User: The target is a phosphopantetheine-binding protein from Actinomycetes.

Target sequence: MEAYPVAGVSWERFAEVLEPYMSRLTGGISRQTELEAAGLDSLSLVELVVVIETEWDVELPLDALNWDTFATAGTLFDAVTGVVARAK

Starting antibody Fv, numbered sequentially along each chain: VH: EVQLLESGPELVRLGASVKVSCKASGYSVRRSVFYWVKQSHGKSLEWIGYIIEFLDDASYNQKFKGKATLTVDKSSSTAFMHLNSLTSEDSAVYYCARYVFVSSKTLILDYWGQGTSVTVSS VL: DIVMTQAAPSVPVTPGESVSISCRSSKSLLDSRGYNELYWFLQRPGQSPQLLIYRGSNRASGVPDRFSGSGSGTAFTLRISKVEAEDVGVYYCMQSLQLPSTFGGGTKLDVK

Co-folded model of the target and the binder:
Amino acid sequence: MEAYPVAGVSWERFAEVLEPYMSRLTGGISRQTELEAAGLDSLSLVELVVVIETEWDVELPLDALNWDTFATAGTLFDAVTGVVARAK
Amino acid sequence: EVQLLESGPELVRLGASVKVSCKASGYSVRRSVFYWVKQSHGKSLEWIGYIIEFLDDASYNQKFKGKATLTVDKSSSTAFMHLNSLTSEDSAVYYCARYVFVSSKTLILDYWGQGTSVTVSS
Amino acid sequence: DIVMTQAAPSVPVTPGESVSISCRSSKSLLDSRGYNELYWFLQRPGQSPQLLIYRGSNRASGVPDRFSGSGSGTAFTLRISKVEAEDVGVYYCMQSLQLPSTFGGGTKLDVK
Repeated sequence: MEAYPVAGVSWERFAEVLEPYMSRLTGGISRQTELEAAGLDSLSLVELVVVIETEWDVELPLDALNWDTFATAGTLFDAVTGVVARAK
Repeated sequence: EVQLLESGPELVRLGASVKVSCKASGYSVRRSVFYWVKQSHGKSLEWIGYIIEFLDDASYNQKFKGKATLTVDKSSSTAFMHLNSLTSEDSAVYYCARYVFVSSKTLILDYWGQGTSVTVSS
Repeated sequence: DIVMTQAAPSVPVTPGESVSISCRSSKSLLDSRGYNELYWFLQRPGQSPQLLIYRGSNRASGVPDRFSGSGSGTAFTLRISKVEAEDVGVYYCMQSLQLPSTFGGGTKLDVK
């Protein structure tokens, strides 16, 4: 049920934002996609934070800046949608 | 004003260790990456590694694995580089530098420390 | 490791003239997002390096527009129009496409 926008964040656009960082991924991005295994390293994680914040005009809180949040595309999507929802 | 202040010059003996510090002042160190760079006399720059403060995560040039250890003290905004088992080849100026991510389109490396001279004597 | 080559160790210039400094990489620096991960630094005598150009062609904050970067893939050029006395120093290119990040050997701007 992730085909539709959540709090103004579409899964499709979210996946497009992640795509450049998924250098080892074959196939499409799903909620279960493990981001580190798919090619996200710590330096690119820092860049991705800025990209997300710019795309949705939000600031991720410090307690979201960790590998638990960035474990899968799903955990990251849920964190971003939560932050965007609170900003509205 | 924002500055990176490195610890002072070090004269150390062969086989000893040294710890270089890099203190950021003037603003909070959010979403930044501390880089360490070596410059041997009359030579180019060599990347040693980086550390990401909020992840407490370091990455190293393979050449410097086992030689350098990078840490950070979040409370003082101070990054550290520890060099062990010093030889004459470790004599150099060591710089810390910071990346600051300012937008989705821009990764900016804009601040460098003044350099720390390390001289290894026999 | 990606080898960065600056073939000219020194480039002579007369103040007021333009100069170009070349840098080549052993491998394309174009990343999957379309950016060239190539950076230019100036190290003035007795000073720390200063960033001039990031990602091939973008000027860092406070860098005069007489500095421009161009090129793509494996070949890059830093151009300095109307050279001034303050432009003296050694210019380094650096790649940040893959670890370890690597620097060129440097090109000294030799002001006559």

Expert: All structures and outcomes here are computed from predicted models of the interface, not measured.

User: The first step is VH F54I/S104L. F54 packs against target L45, V46 and L65, while S104 grazes the target. What happens?

Expert: The pair is predicted to be deleterious. Of those partners, I54 keeps only L65, and L104 remains peripheral. The aromatic ring may cover this hydrophobic patch better.

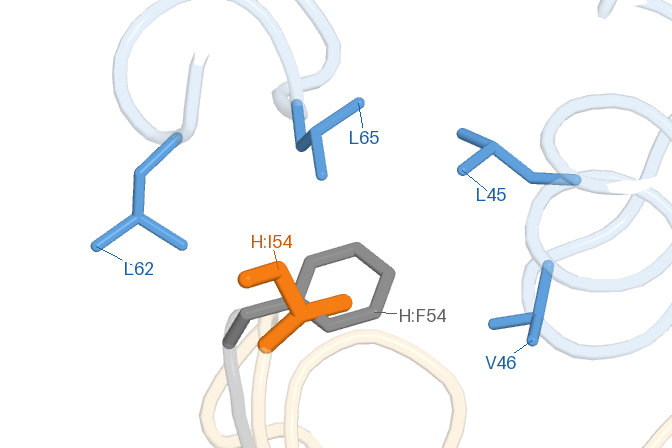
VH F54I near target L45, V46 and L65, with the old side chain gray, the new one orange and the target blue. In every panel, a dashed line is a polar contact in that particular model; the text counts only contacts that most of the models share.

User: What about VH F101Y/V102Y? F101 rests on target V46, E47 and V50; V102 brushes V50.

Expert: Predicted affinity is essentially unchanged. Y101 packs only against V50, which Y102 just skims, so F101's other contacts seem dispensable.

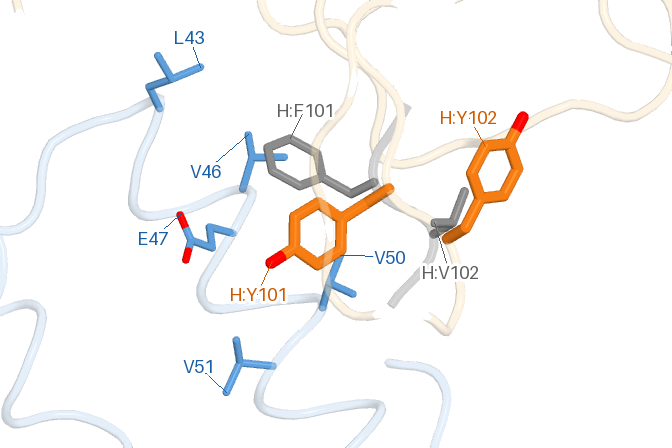
VH F101Y/V102Y beside target V46, E47 and V50.

User: And VH R31G/Y50D? R31 forms salt bridges with target E53 and E59 and hydrogen-bonds to the L60 backbone. Y50 lies against target L43.

Expert: Predicted affinity decreases. G31 loses those bonds, and D50 trades L43 packing for a hydrogen bond to target S42. VH R30 takes over the E53 and L60 bonds, apparently without compensating fully. Either substitution could be responsible.

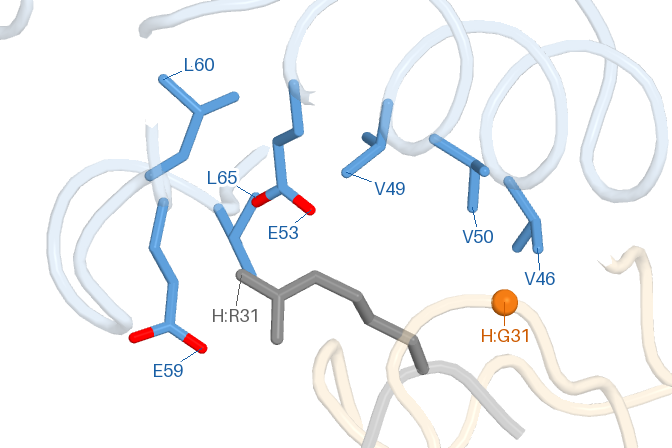
VH R31G near target E53, E59 and L60.

User: VH F101L/S104T changes the ring on target V46, E47 and V50, plus a peripheral serine. How does it fare?

Expert: It is predicted to be neutral. L101 holds V50, T104 makes no stable contact, and VH L107 now meets target E47. Position 101 appears not to need a ring.

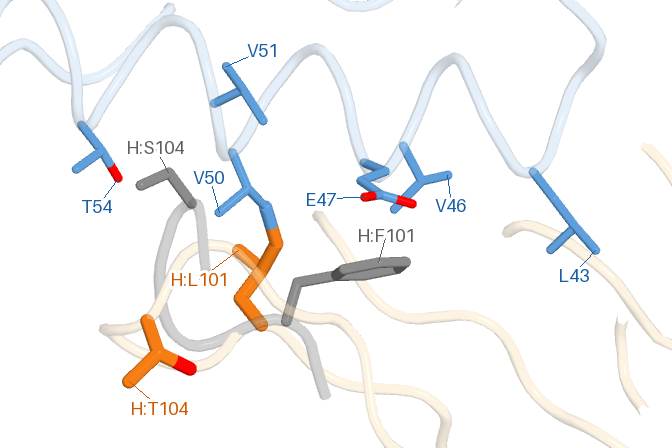
VH F101L/S104T with target V46, E47, V50 and T54.

User: What of VH R30Q/S103T? R30 only grazes target E59, and S103 target V50 and T54.

Expert: The score hardly moves. Q30 has no lasting contact and T103 skims V50, so there was probably little to lose.

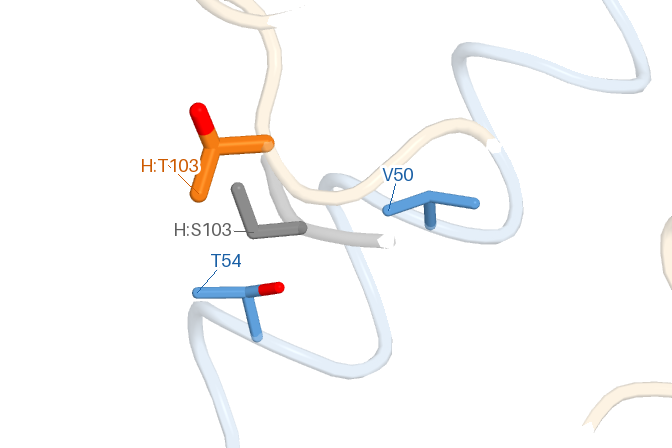
VH S103T beside target V50 and T54.

User: Next is VH F54I/L55T. F54 covers target L45, V46 and L65; L55 packs against S42, L45 and N66.

Expert: This is inferior by the score. I54 keeps the ring's partners this time, but T55 makes only glancing contacts. VH I52 loses target V46, and VL S32 and R33 lose target P20. Shorter side chains may seat the antibody less snugly.

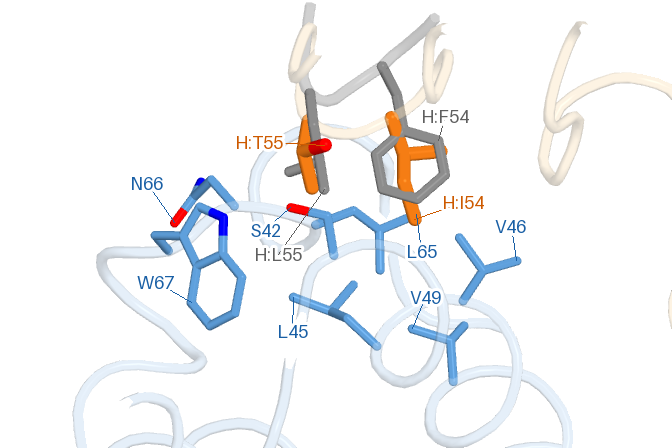
VH F54I/L55T among target S42, L45, V46, L65 and N66.

User: How about VH L55V with VL R33H? L55 sits on target S42, L45 and N66. R33 touches target P20 and forms a salt bridge with E47.

Expert: Predicted affinity falls. V55 scarcely reaches S42, and H33 keeps only P20. VL R55 also loses its bridge to E47, and VH R31 its backbone bond. Reduced packing, lost charge pairing or both could explain it.

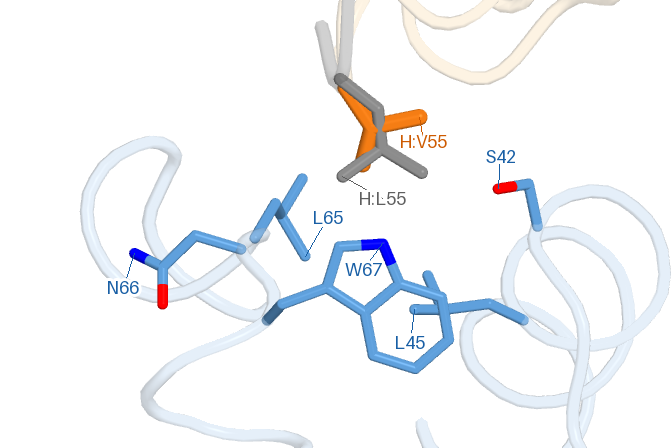
VH L55V near target S42, L45 and N66.

User: And VH V102Y/S103G, where both old residues brush target V50?

Expert: The predicted effect is neutral. Contacts stay just as light, suggesting that these positions lie at the rim.

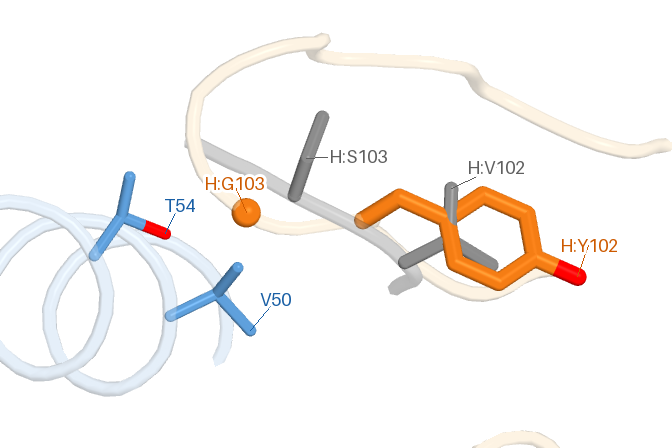
VH V102Y/S103G beside target V50 and T54.

User: VH F54W/L55I alters the neighbors covering target S42, L45, V46, L65 and N66. What follows?

Expert: It is inferior to the running best by the score. The model cannot place the complex reliably, so contacts offer no explanation. A larger ring or an earlier branch might fit poorly.

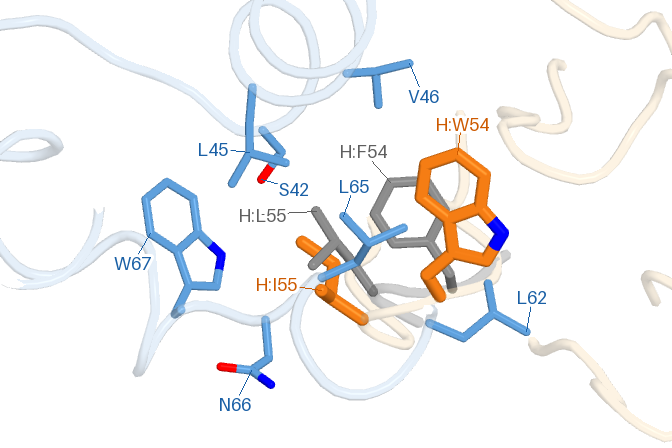
VH F54W/L55I with target L45, V46, L65 and N66.

User: What about VH F101T with VL R33K? F101 contacts target V46, E47 and V50; R33 contacts P20 and E47.

Expert: Predicted affinity holds steady. T101 still packs against V50, and K33 preserves both the P20 contact and the salt bridge, as its positive charge would suggest.

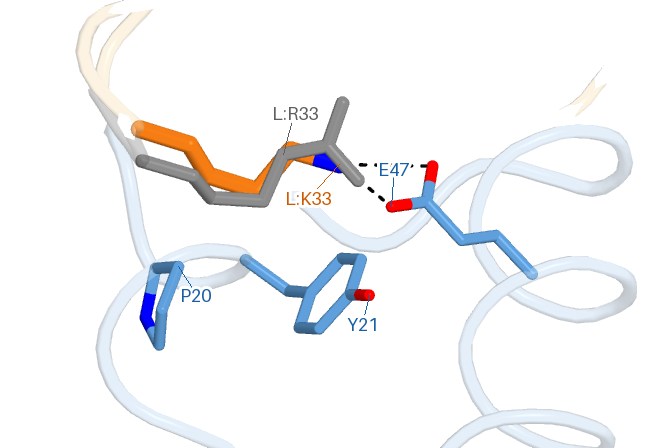
VL R33K near target P20, Y21 and E47.

User: Take VH R31K with VL R33W. R31 bonds to target E53, E59 and L60, while R33 touches P20 and pairs with E47.

Expert: The combination is predicted to be neutral. K31 keeps the E53 bridge and packs against target V49; W33 retains only P20. The VL R33 bridge therefore looks expendable, which points toward VH L55V in the earlier loss.

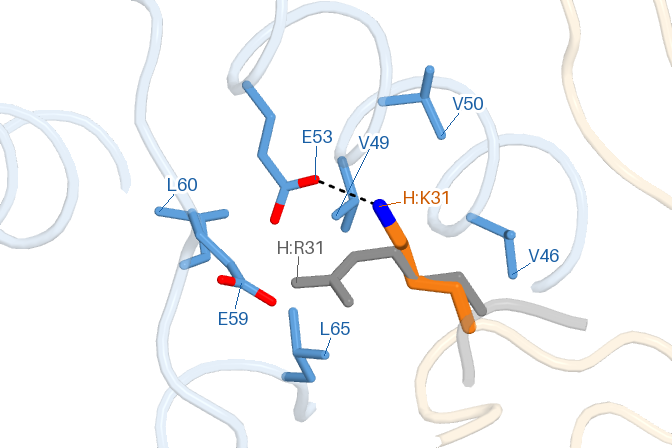
VH R31K with target V49, E53, E59 and L60.

User: And VH I52M/S103V? I52 packs against target S42 and V46, while S103 is peripheral.

Expert: Predicted affinity drops sharply, and no trustworthy pose emerges. Since position 103 tolerated other substitutions, I52M is the likelier cause, though it is not isolated.

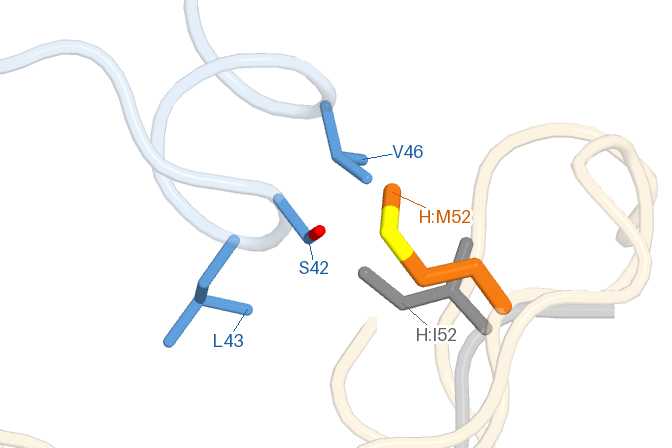
VH I52M near target S42, L43 and V46.

User: Next is VH R30T/D57E. R30 grazes target E59, and D57 hydrogen-bonds to target S42.

Expert: Predicted affinity increases, making this the running best. T30 has no stable contact, E57 hydrogen-bonds to target W67, and VH L55 loses target L45. Glutamate's extra reach may help, although R30T could contribute too.

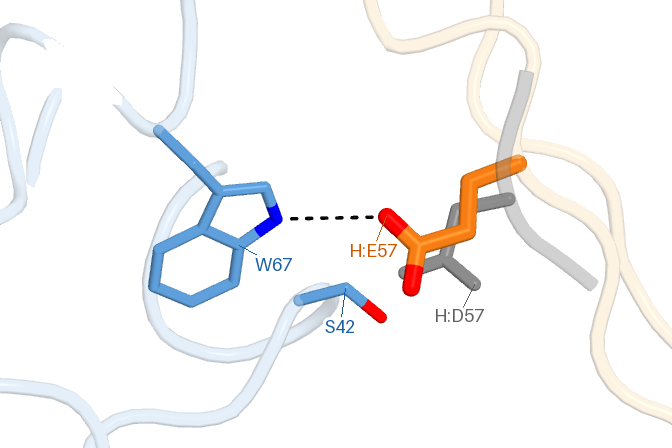
VH D57E beside target S42 and W67.

User: On that design, what does VH V100L/T106V do? Neither old residue contacts the target steadily.

Expert: It is level with the running best by the score. The new residues make no steady contact either, so their added hydrophobicity probably goes unused.

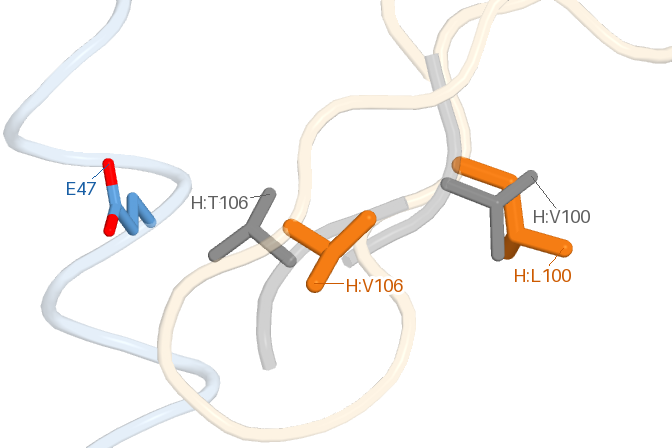
VH V100L/T106V with target E47.

User: How about VH L55S/F101M? L55 now packs against target S42 and N66, and F101 against V46, E47 and V50.

Expert: This is predicted to be strongly deleterious. S55 loses its contacts, and M101 keeps only E47. Every tolerated replacement at 101 retained V50, so losing it may compound the loss of leucine.

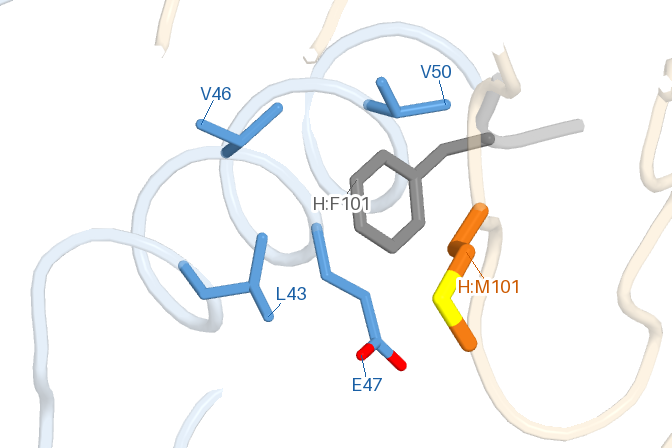
VH F101M near target V46, E47 and V50.

User: And VH E53L/Y99S? VH E53 has no steady contact, while Y99 now lies against target L43.

Expert: The pair is superior by the score and becomes the running best. Neither new residue contacts the target steadily. VH E57 gains a hydrogen bond to target S42 as VH Y50 loses one, and VL R55 loses its bridge to target E47. These contacts do not explain the gain; removing a negative charge near an acidic target may help.

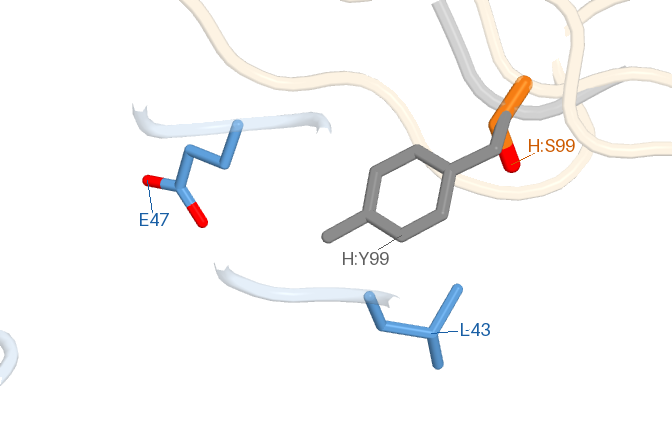
VH Y99S beside target L43 and E47.

User: From there, what of VH R31Q/S103N? R31 bonds to target E53 and the L60 backbone; S103 has no stable contact.

Expert: Predicted affinity decreases greatly. Neither new residue engages the target, and the pose shifts, bringing VH Y27 onto target L62 and VH V29 onto V49. Since lysine was tolerated at 31, the positive charge probably anchors this loop.

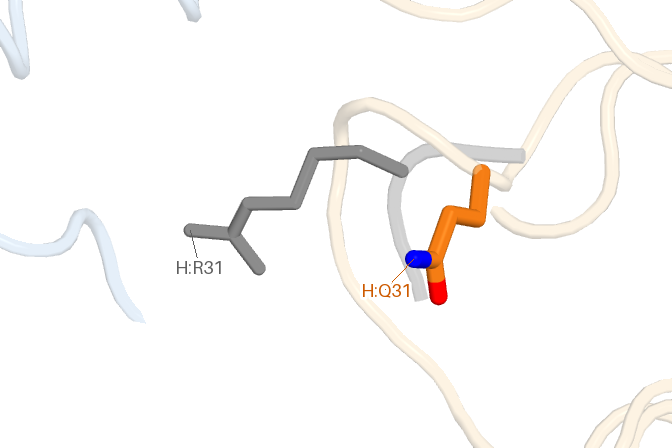
VH R31Q, with the old binder laid onto the new pose and no target residue close enough to draw.

User: What about VH T30I/I52T? T30 has no steady contact, and I52 now packs against target S42, L43 and V46.

Expert: It is predicted to be deleterious. I30 reaches target L62, but T52 loses L43, and VH Y50 replaces VH E57 in hydrogen-bonding to S42. Together with the methionine result, this suggests that isoleucine's shape and hydrophobicity both matter.

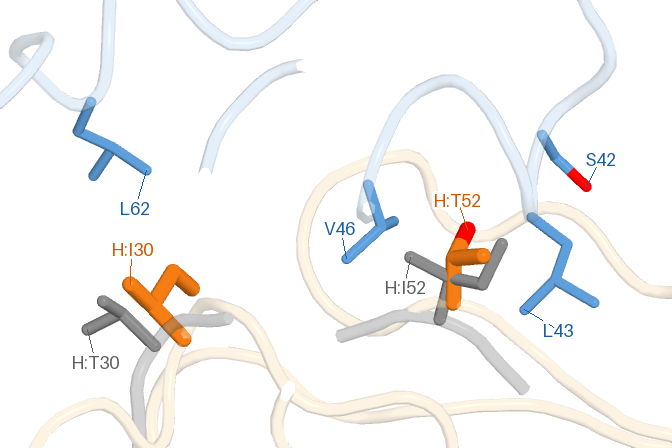
VH T30I/I52T with target S42, L43, V46 and L62.

User: Which design is best overall?

Expert: The one carrying VH R30T/E53L/D57E/Y99S. It is far superior to the start by the score, though its interface is predicted with only moderate confidence.

Its sequence is: VH: EVQLLESGPELVRLGASVKVSCKASGYSVTRSVFYWVKQSHGKSLEWIGYIILFLDEASYNQKFKGKATLTVDKSSSTAFMHLNSLTSEDSAVYYCARSVFVSSKTLILDYWGQGTSVTVSS VL: DIVMTQAAPSVPVTPGESVSISCRSSKSLLDSRGYNELYWFLQRPGQSPQLLIYRGSNRASGVPDRFSGSGSGTAFTLRISKVEAEDVGVYYCMQSLQLPSTFGGGTKLDVK

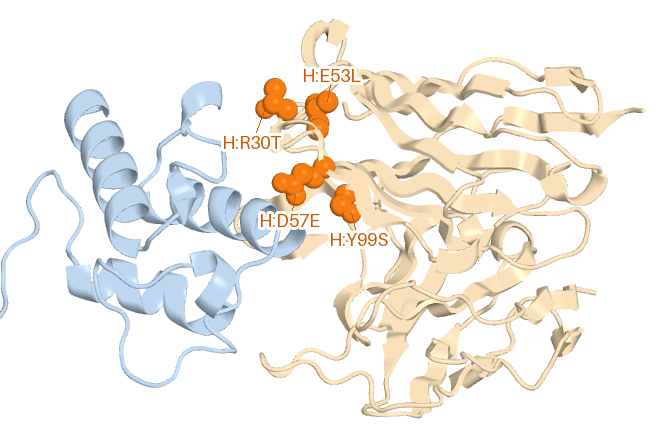
The final complex, with the target pale blue, the binder pale orange and side chains that differ from the start as orange spheres.

User: What does this target want from a binder?

Expert: The predictions favor hydrophobic cover around target L43, L45, V46 and L65, supplied by VH V33, Y50, I52 and F54, with VH L55 against target S42 and N66. They also favor a positive side chain at VH 31 facing target E53, and one at VH 101 that reaches target V50. VH E57, bonding to target S42 and W67, accompanies the gains, as do VH T30, L53 and S99. VL 33 and the rim positions VH 102 to 104 appear more permissive.

Substitutions came in pairs, so individual roles remain inferences. Still, the predictions argue against removing the charge at VH 31 or reshaping VH I52, F54 or L55, even with similar hydrophobic residues.